# A nanobody against a DUF971 domain-containing protein

Our target was a DUF971 domain-containing protein from a Chloroflexota bacterium.

Target sequence: MMQITWEGGHVSSYRGEQLRWACPCAECRGEAGAPGRLSRVRNLPDEELRIQDVTLVGQYALQIRFDSGHATGLYSFSYLRSLDRADRPG

Starting nanobody, numbered sequentially along the chain: QVQLVESGGGLAQAGGSLRLSCAASGRISSGGVTAWFRQPPGKEREFVAAGFIRPDVTYYADSVKGRFTISRDNAKNTVYLQMNSLKPEDTAVYYCAADFGTGSIRINGYDYWGQGTQVTVSS

A model of the two together, with the target as the first chain:
């Protein structure tokens, strides 16, 4: 479980599976009107969901590597904050 | 050269709490990472938790999430592991580890280690 404490003291928590399914890279999300790789599957093996490392990129984003070797997602802090709001009901 | 010294280990009852400290003799710079590992009896050392010095991003192993919390006192060059709701399975030697300048929380590959502190949780 990854946690971020924001200015003002709010704490966001992220599971490995949540981050994997929300990977913002072009392969996972799709581009040019084509669906991404993750829209074509319903399940991923456990190694795709376990975080292996989290690397700070500049001062604005995290690169997240999973046990499968997938590491092409660059999660900006603004994107991560938006995922926290997307978990709310409605 | 950085030296890491753990303290705060001891004997606890199941459901109890302990706070471990990791004091560093040198300053870990921006992007530095402090991690906690443990070695249960007869088992290999395993990752527990880690955090950047700055920003406040932390990562916890599934076995301890919601029960263990990393905090920092940068003025004292000290990182803490607050351990709540202790279980007998938490019995281990706990190690503090540090990495300088990679900017990466990792499950292995740390260069600096403390001596370890024993935590024993009785049922």
């Amino acid at each position: 479980m990854m946690q971020i404490t924001w200015e003002g003291g709010h704490v966001s928590s992220y599971r490995g599976e949540q981050l994997r399914w929300a990977c913002p890279c072009a392969e996972c999300r799709g581009e040019a009107g084509a669906p991404g790789r993750l829209s074509r599957v319903r399940n991923l093996p456990d190694e795709e969901l376990r975080i292996q490392d989290v690397t700070l990129v500049g001062q604005y984003a995290l690169q997240i590597r999973f046990d499968s070797g997938h590491a092409t997602g660059l999660y900006s802090f603004s994107y991560l904050r938006s995922l926290d709001r997307a978990d709310r009901p409605g | 050269q950085v030296q890491l010294v753990e303290s705060g280990g001891g004997l606890a009852q199941a459901g109890g709490s302990l706070r471990l400290s990791c004091a560093a003799s040198g300053r870990i710079s921006s992007g530095g990472v402090t991690a906690w590992f443990r070695q249960p009896p007869g088992k290999e050392r395993e990752f527990v938790a880690a955090g950047f010095i700055r920003p406040d991003v932390t990562y916890y192993a599934d076995s301890v999430k919601g029960r263990f919390t990393i905090s920092r006192d940068n003025a004292k060059n000290t990182v803490y592991l607050q351990m709540n709701s202790l279980k007998p399975e938490d019995t281990a030697v706990y190690y503090c580890a540090a990495d300088f300048g990679t900017g990466s929380i990792r499950i292995n590959g740390y260069d600096y280690w403390g001596q370890g502190t024993q935590v024993t949780v009785s049922s």

Every structure and binding outcome here was predicted, and none was checked by experiment.

## The binder's CDR2 and CDR3 loops

We begin with D56P/I105L. In the binder's CDR2, D56 lay against target T5 and hydrogen-bonded to it, while in CDR3, I105 paired its backbone with target V54. The modelled interface deteriorated sharply, and the nanobody could no longer be placed reliably. Proline may have constrained the loop, but the two mutations could not be judged separately.

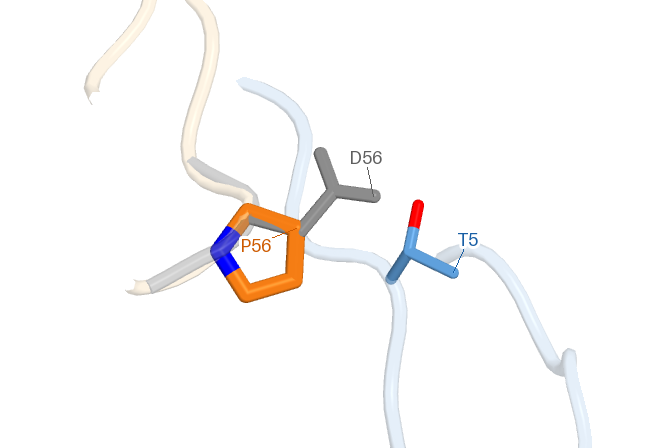
D56P beside target T5, with the old side chain in gray, the new one in orange and the target in blue. Each close-up shows one of several predicted models, with close polar atoms joined by dashes; the text follows the consensus of the predictions, so the two can differ.

Again from the start came P55V/S104T. Binder P55 rested on target L56, and S104 touched and hydrogen-bonded to target T55. By the model, this mutant was more likely to bind, and it became the best design so far. V55 still met target L56, while T104 kept the hydrogen bond and packed against target D53. Threonine plausibly helped by adding a methyl group without giving up the hydroxyl, though valine may have contributed too.

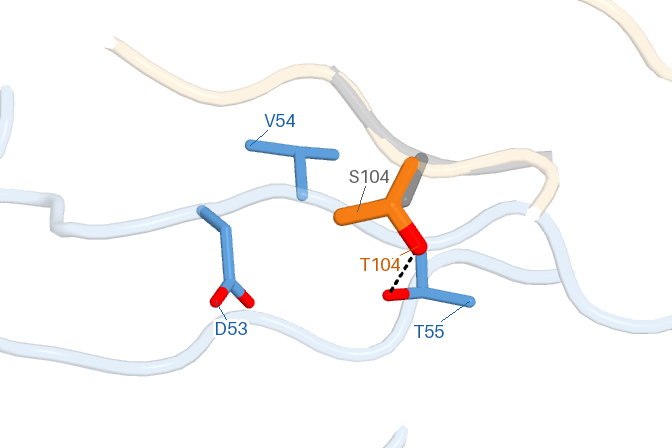
S104T with target D53, V54 and T55.

On that background, D56E/V57M changed the residue lying on target T5 and the valine nestled among target M2, I4, L62 and F77. The mutant was far less likely to bind, by the model. E56 preserved its predecessor's contacts, whereas M57 reached target V54 and lost F77. A long, flexible methionine may fit this hydrophobic patch less well than compact valine.

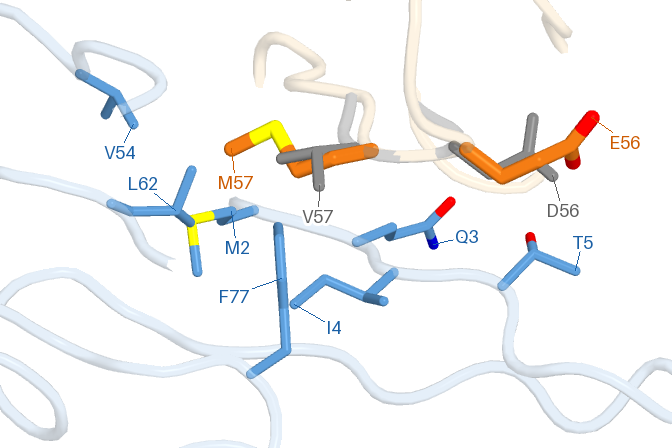
V57M and D56E among target M2, I4, T5, V54, L62 and F77.

In D56P/Y59G, the mutation opposite target T5 came with removal of a tyrosine that covered target M1, M2 and I51. The modelled interface deteriorated badly. P56 retained the backbone bond to target T5, but G59 only grazed target M1 and M2. Losing the ring's broad packing surface was a likely cost.

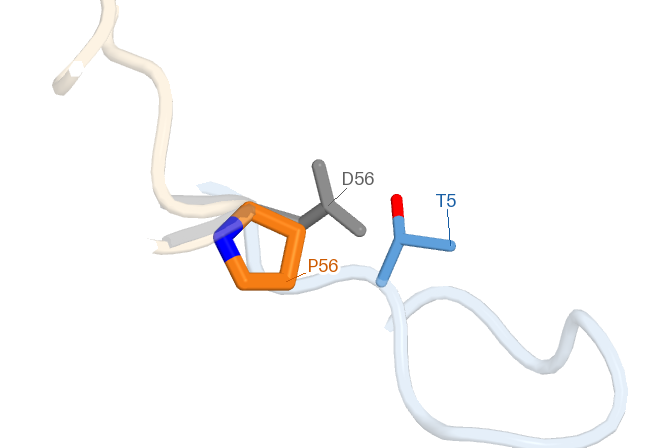
D56P next to target T5.

Next, consider F52L/D56G/G103N. Binder F52 lay across target V54, T55 and L56, D56 sat on target T5, and G103 bonded to the backbone of target L56. The modelled interface improved, and all three mutations were carried forward. Both backbone bonds survived, yet L52 merely brushed target L56, G56 no longer packed against target T5, and binder V57 lost target I4. These thinner contacts did not explain the gain.

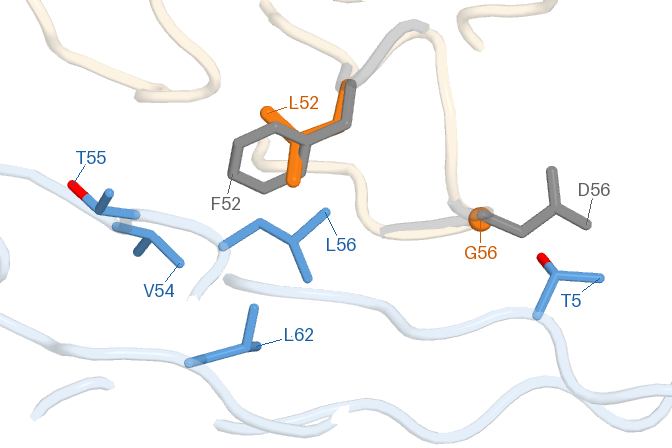
D56G and F52L with target T5, V54, T55, L56 and L62.

R54K/N103G/R106K restored the glycine opposite target L56 and replaced two arginines: R54, which skimmed target Q59, and R106, which skimmed target Q52 and D53. The model made this mutant less likely to bind. K54 now leaned on target Q59, and the other contacts were unchanged. Asparagine at binder position 103 may have been useful, although the contacts did not show why.

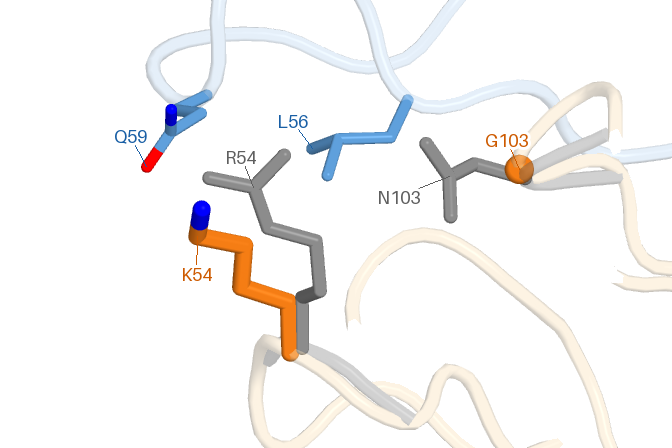
N103G and R54K near target L56 and Q59.

## Backbone pairing along the target's strands

V57I/T58I/I105T altered the valine against target M2, L62 and F77, along with two residues whose backbones bonded to target Q3 and V54, respectively. There was a severe deterioration in the modelled interface, with no dependable binding position left. Isoleucine might have crowded the valine's site, but we had no new contacts to test that idea.

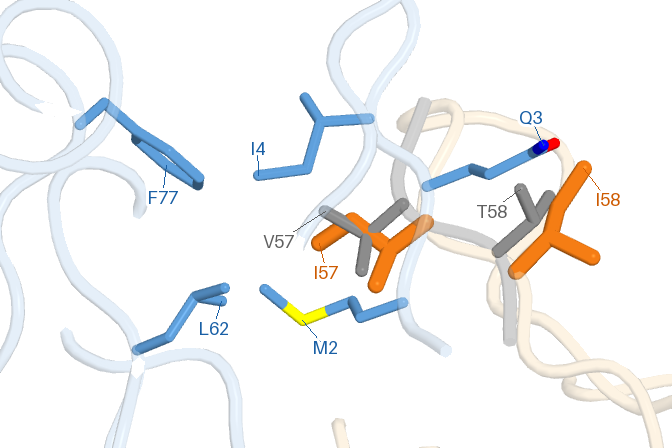
V57I and T58I with target M2, Q3, I4, L62 and F77.

What about G56L/I105H? Both old residues engaged through their backbones, G56 with target T5 and I105 with target V54. By the model, binding became much less likely, and no trustworthy complex emerged. Side chains probably matter even at such positions, because they influence whether the backbone can line up with its partner.

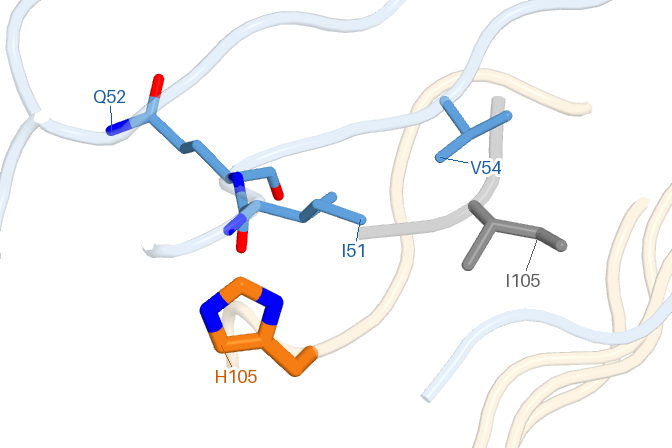
I105H, laid onto the earlier design's pose, with target I51, Q52 and V54.

Then came T58I/Y59W/T104F. Binder T58 paired with target Q3, Y59 covered target M1, M2 and I51, and T104 touched target D53 and T55, hydrogen-bonding to the latter. The modelled interface deteriorated greatly, leaving the nanobody's placement uncertain. Added bulk in both loops and the loss of the threonine hydroxyls were each plausible causes.

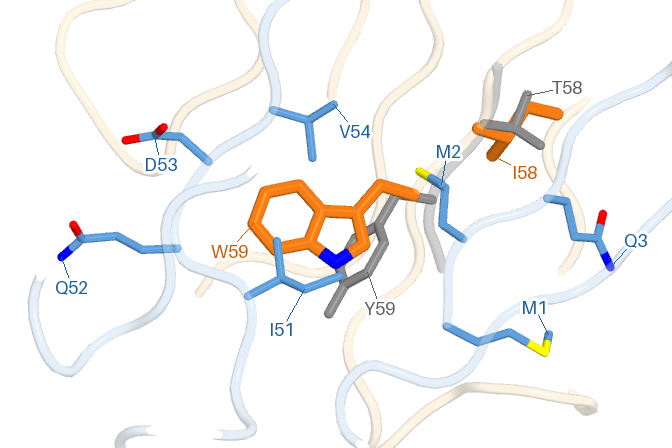
Y59W and T58I with target M1, M2, Q3 and I51 through V54.

G56E/Y59F/T104V put an acid opposite target T5 and removed two hydroxyls, one from the tyrosine on target M1, M2 and I51, the other from the threonine bonded to target T55. This mutant was much less likely to bind, by the model. F59 and V104 kept their packing partners, E56 added packing against target T5, and binder N103 settled onto target L56. However, the hydrogen bond to target T55 vanished. That loss may have mattered, as may the glutamate, which had now appeared in two large setbacks.

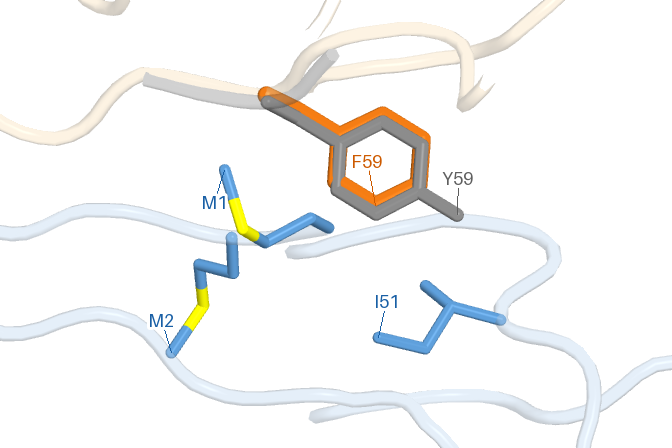
Y59F against target M1, M2 and I51.

## The surface around target M1, I51 and V54

With Y59W/I105L, the ring over target M1, M2 and I51 grew, and the residue paired with target V54 changed its branching. The modelled interface deteriorated. W59 lost target M2 while gaining Q52 and D53, and L105 added packing against target V54. Binder T104 also stopped packing against target T55. The new contacts may have been a poor exchange for the old ones.

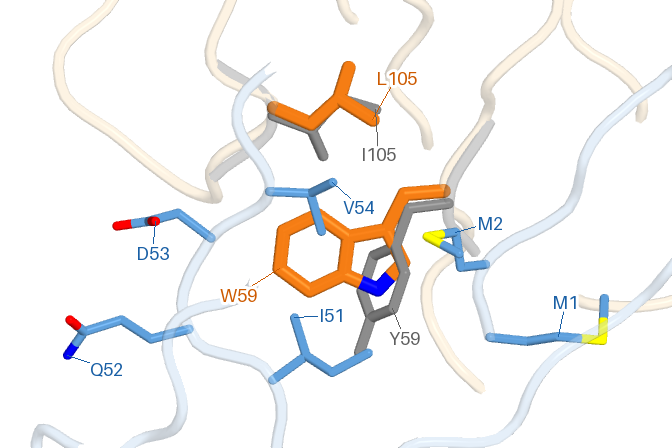
Y59W and I105L with target M1, M2 and I51 through V54.

T58V/I105Y again changed the backbone partners of target Q3 and V54. Binding was far less likely by the model, which found no convincing arrangement of the two proteins. Tyrosine may have been too bulky. Notice also that every mutant with valine or isoleucine at binder position 58 had lost its placement, though always alongside other mutations.

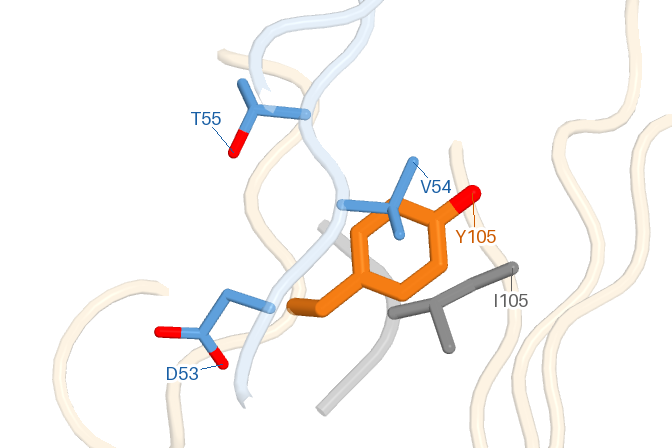
I105Y beside target D53, V54 and T55.

In T58Q/Y59I/R106S, the outgoing residues were the backbone partner of target Q3, the ring on target M1, M2 and I51, and an arginine loosely touching target Q52 and D53. The result was a deterioration of the modelled interface. Q58 held its backbone bond, S106 hydrogen-bonded to target D53, binder I107 paired with target Q52, and binder N103 packed against target L56. But I59 touched only target M2 and V54, so the loss of target M1 and I51 may have outweighed those gains.

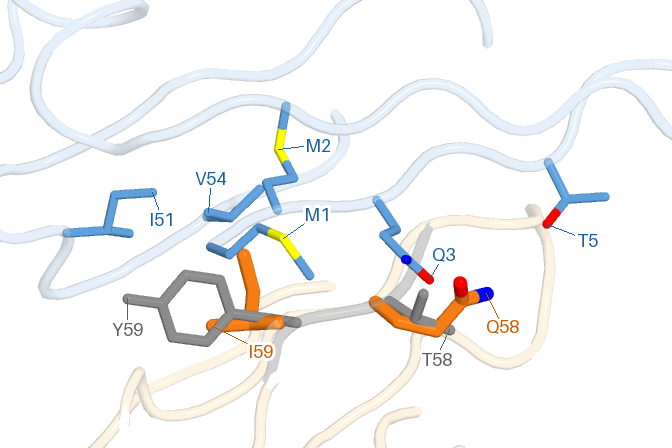
Y59I and T58Q with target M1, M2, Q3, T5, I51 and V54.

T58S/Y59Q/I105M replaced that same ring on target M1, M2 and I51, together with the partners of target Q3 and V54. By the model, the mutant was less likely to bind. The backbone bonds held, M105 packed against target V54, and binder Y60 gained packing with target M1. Q59, however, made only glancing contacts, suggesting that a slender polar side chain could not stand in for tyrosine.

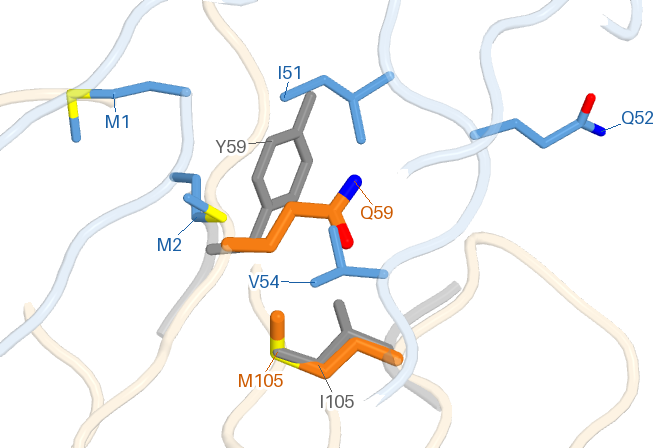
Y59Q and I105M with target M1, M2, I51, Q52 and V54.

## The edges near target T5, Q52 and L56

Now take R54A/G56S. Binder R54 had only a light contact with target Q59, and G56 bonded to the backbone of target T5. The modelled interface was essentially unchanged in quality, so the best design so far stayed in place. A54 grazed target L56, S56 added packing against target T5, and binder N103 added packing against target L56. Apparently the arginine was dispensable and a small serine could be accommodated.

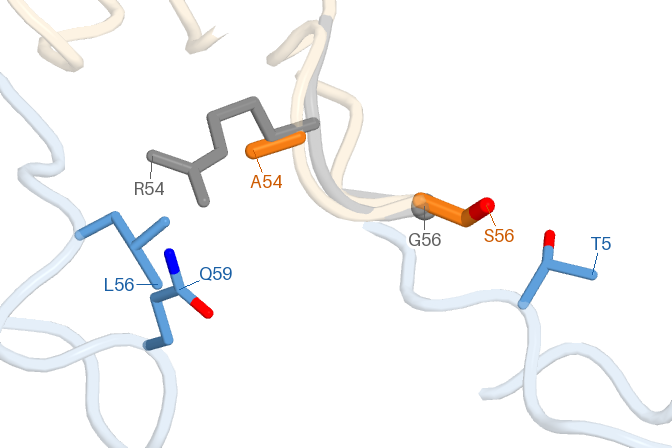
G56S and R54A with target T5, L56 and Q59.

T104L/R106T/I107T lay entirely within CDR3. T104 packed against target D53 and T55 and hydrogen-bonded to T55, R106 skimmed target Q52 and D53, and I107 just reached target Q52. The modelled interface deteriorated steeply, and no reliable complex remained. Leucine cannot make threonine's side-chain hydrogen bond, a possible cause shared with the earlier valine and phenylalanine mutants at binder position 104.

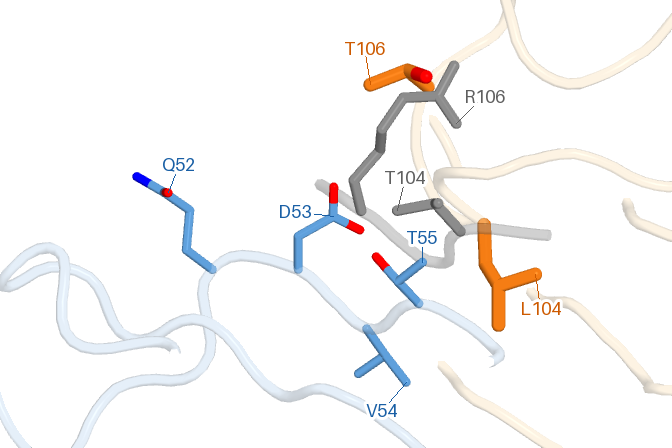
T104L and R106T along target Q52, D53, V54 and T55.

R54G/I107F changed two lightly engaged residues, R54 near target Q59 and I107 near target Q52. This mutant was more likely to bind, by the model, and took over as the best design so far. G54 had no lasting contact with the target, while F107 rested on target Q52. The flat ring probably offered that glutamine a broader surface, although glycine could also have helped by relaxing CDR2.

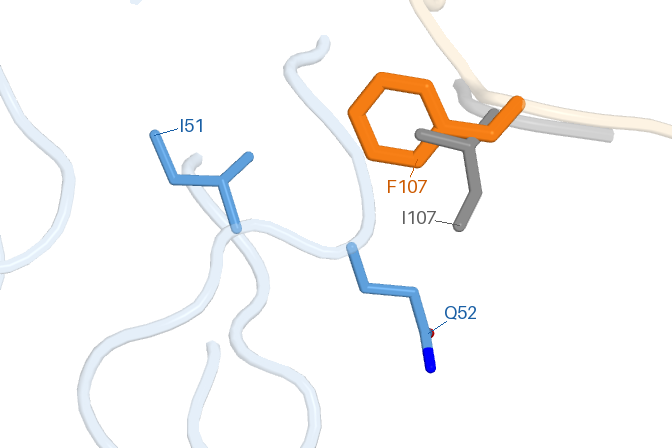
I107F beside target I51 and Q52.

From there, G56S/N103I altered the backbone partners of target T5 and L56. The model rated it far less likely to bind. Both bonds persisted, S56 packed against target T5, and I103 against target T55 and L56, so the contacts offered no clear explanation. Because serine had been tolerated earlier, suspicion fell on isoleucine, though the background had since changed.

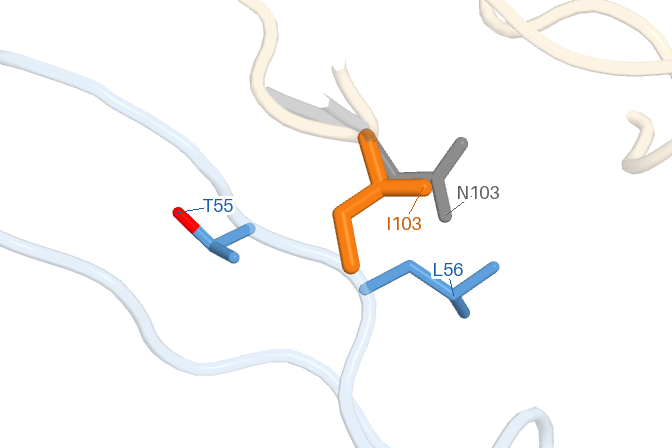
N103I with target T55 and L56.

G56I/I105V enlarged the residue paired with target T5 and shortened the one paired with target V54. The modelled interface deteriorated drastically, and the nanobody had no well-defined position. A branched side chain may have been hard to fit at binder position 56, but an effect of the valine could not be excluded.

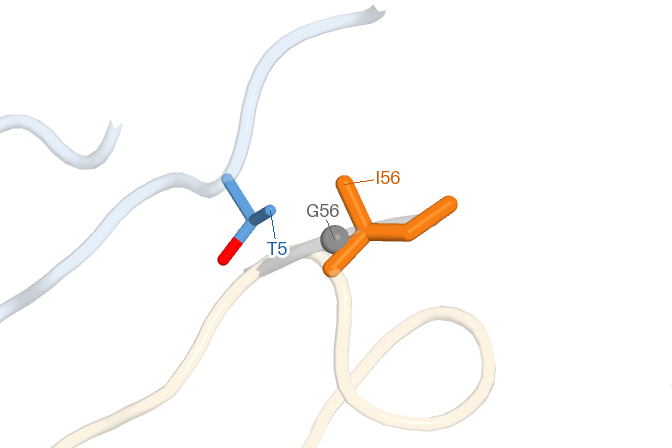
G56I next to target T5.

## What this target wants from a binder

The overall best design carried F52L/R54G/P55V/D56G/G103N/S104T/I107F. It had a confidently predicted interface and, by the model, was far more likely to bind than the starting nanobody.

Final sequence: QVQLVESGGGLAQAGGSLRLSCAASGRISSGGVTAWFRQPPGKEREFVAAGLIGVGVTYYADSVKGRFTISRDNAKNTVYLQMNSLKPEDTAVYYCAADFGTNTIRFNGYDYWGQGTQVTVSS

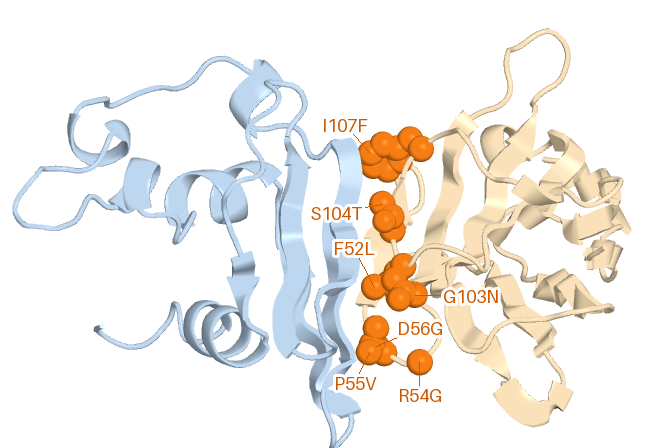
The whole final complex, with the target in pale blue, the binder in pale orange and side chains that differ from the start as orange spheres.

The predictions favored backbone pairing along two target strands. Binder G56, T58 and Y60 bonded to target T5, Q3 and M1, while binder N103 and I105 bonded to target L56 and V54.

Around that pairing, they favored a compact valine at binder position 57 against target M2, L62 and F77, and tyrosine at 59 across target M1, M2 and I51. Binder position 104 did best with a small hydroxyl-bearing residue, threonine, that could hydrogen-bond to target T55. Binder V55 on target L56, F107 on target Q52 and K65 on target M1 completed the packing. Glycine suited binder position 56, and position 54 appeared to need no long side chain.

On the binder, the predictions disfavored mutants with proline, glutamate or large hydrophobic residues at 56, branched hydrophobic residues at 58 or 103, no hydroxyl at 104, or any tested replacement of V57, Y59 or I105. Since mutations always came in groups, each of these preferences remains an inference. Extra contacts alone were a poor guide: the model favored designs that kept the backbone pairing, the valine and tyrosine packing, and the hydrogen bond to target T55 together.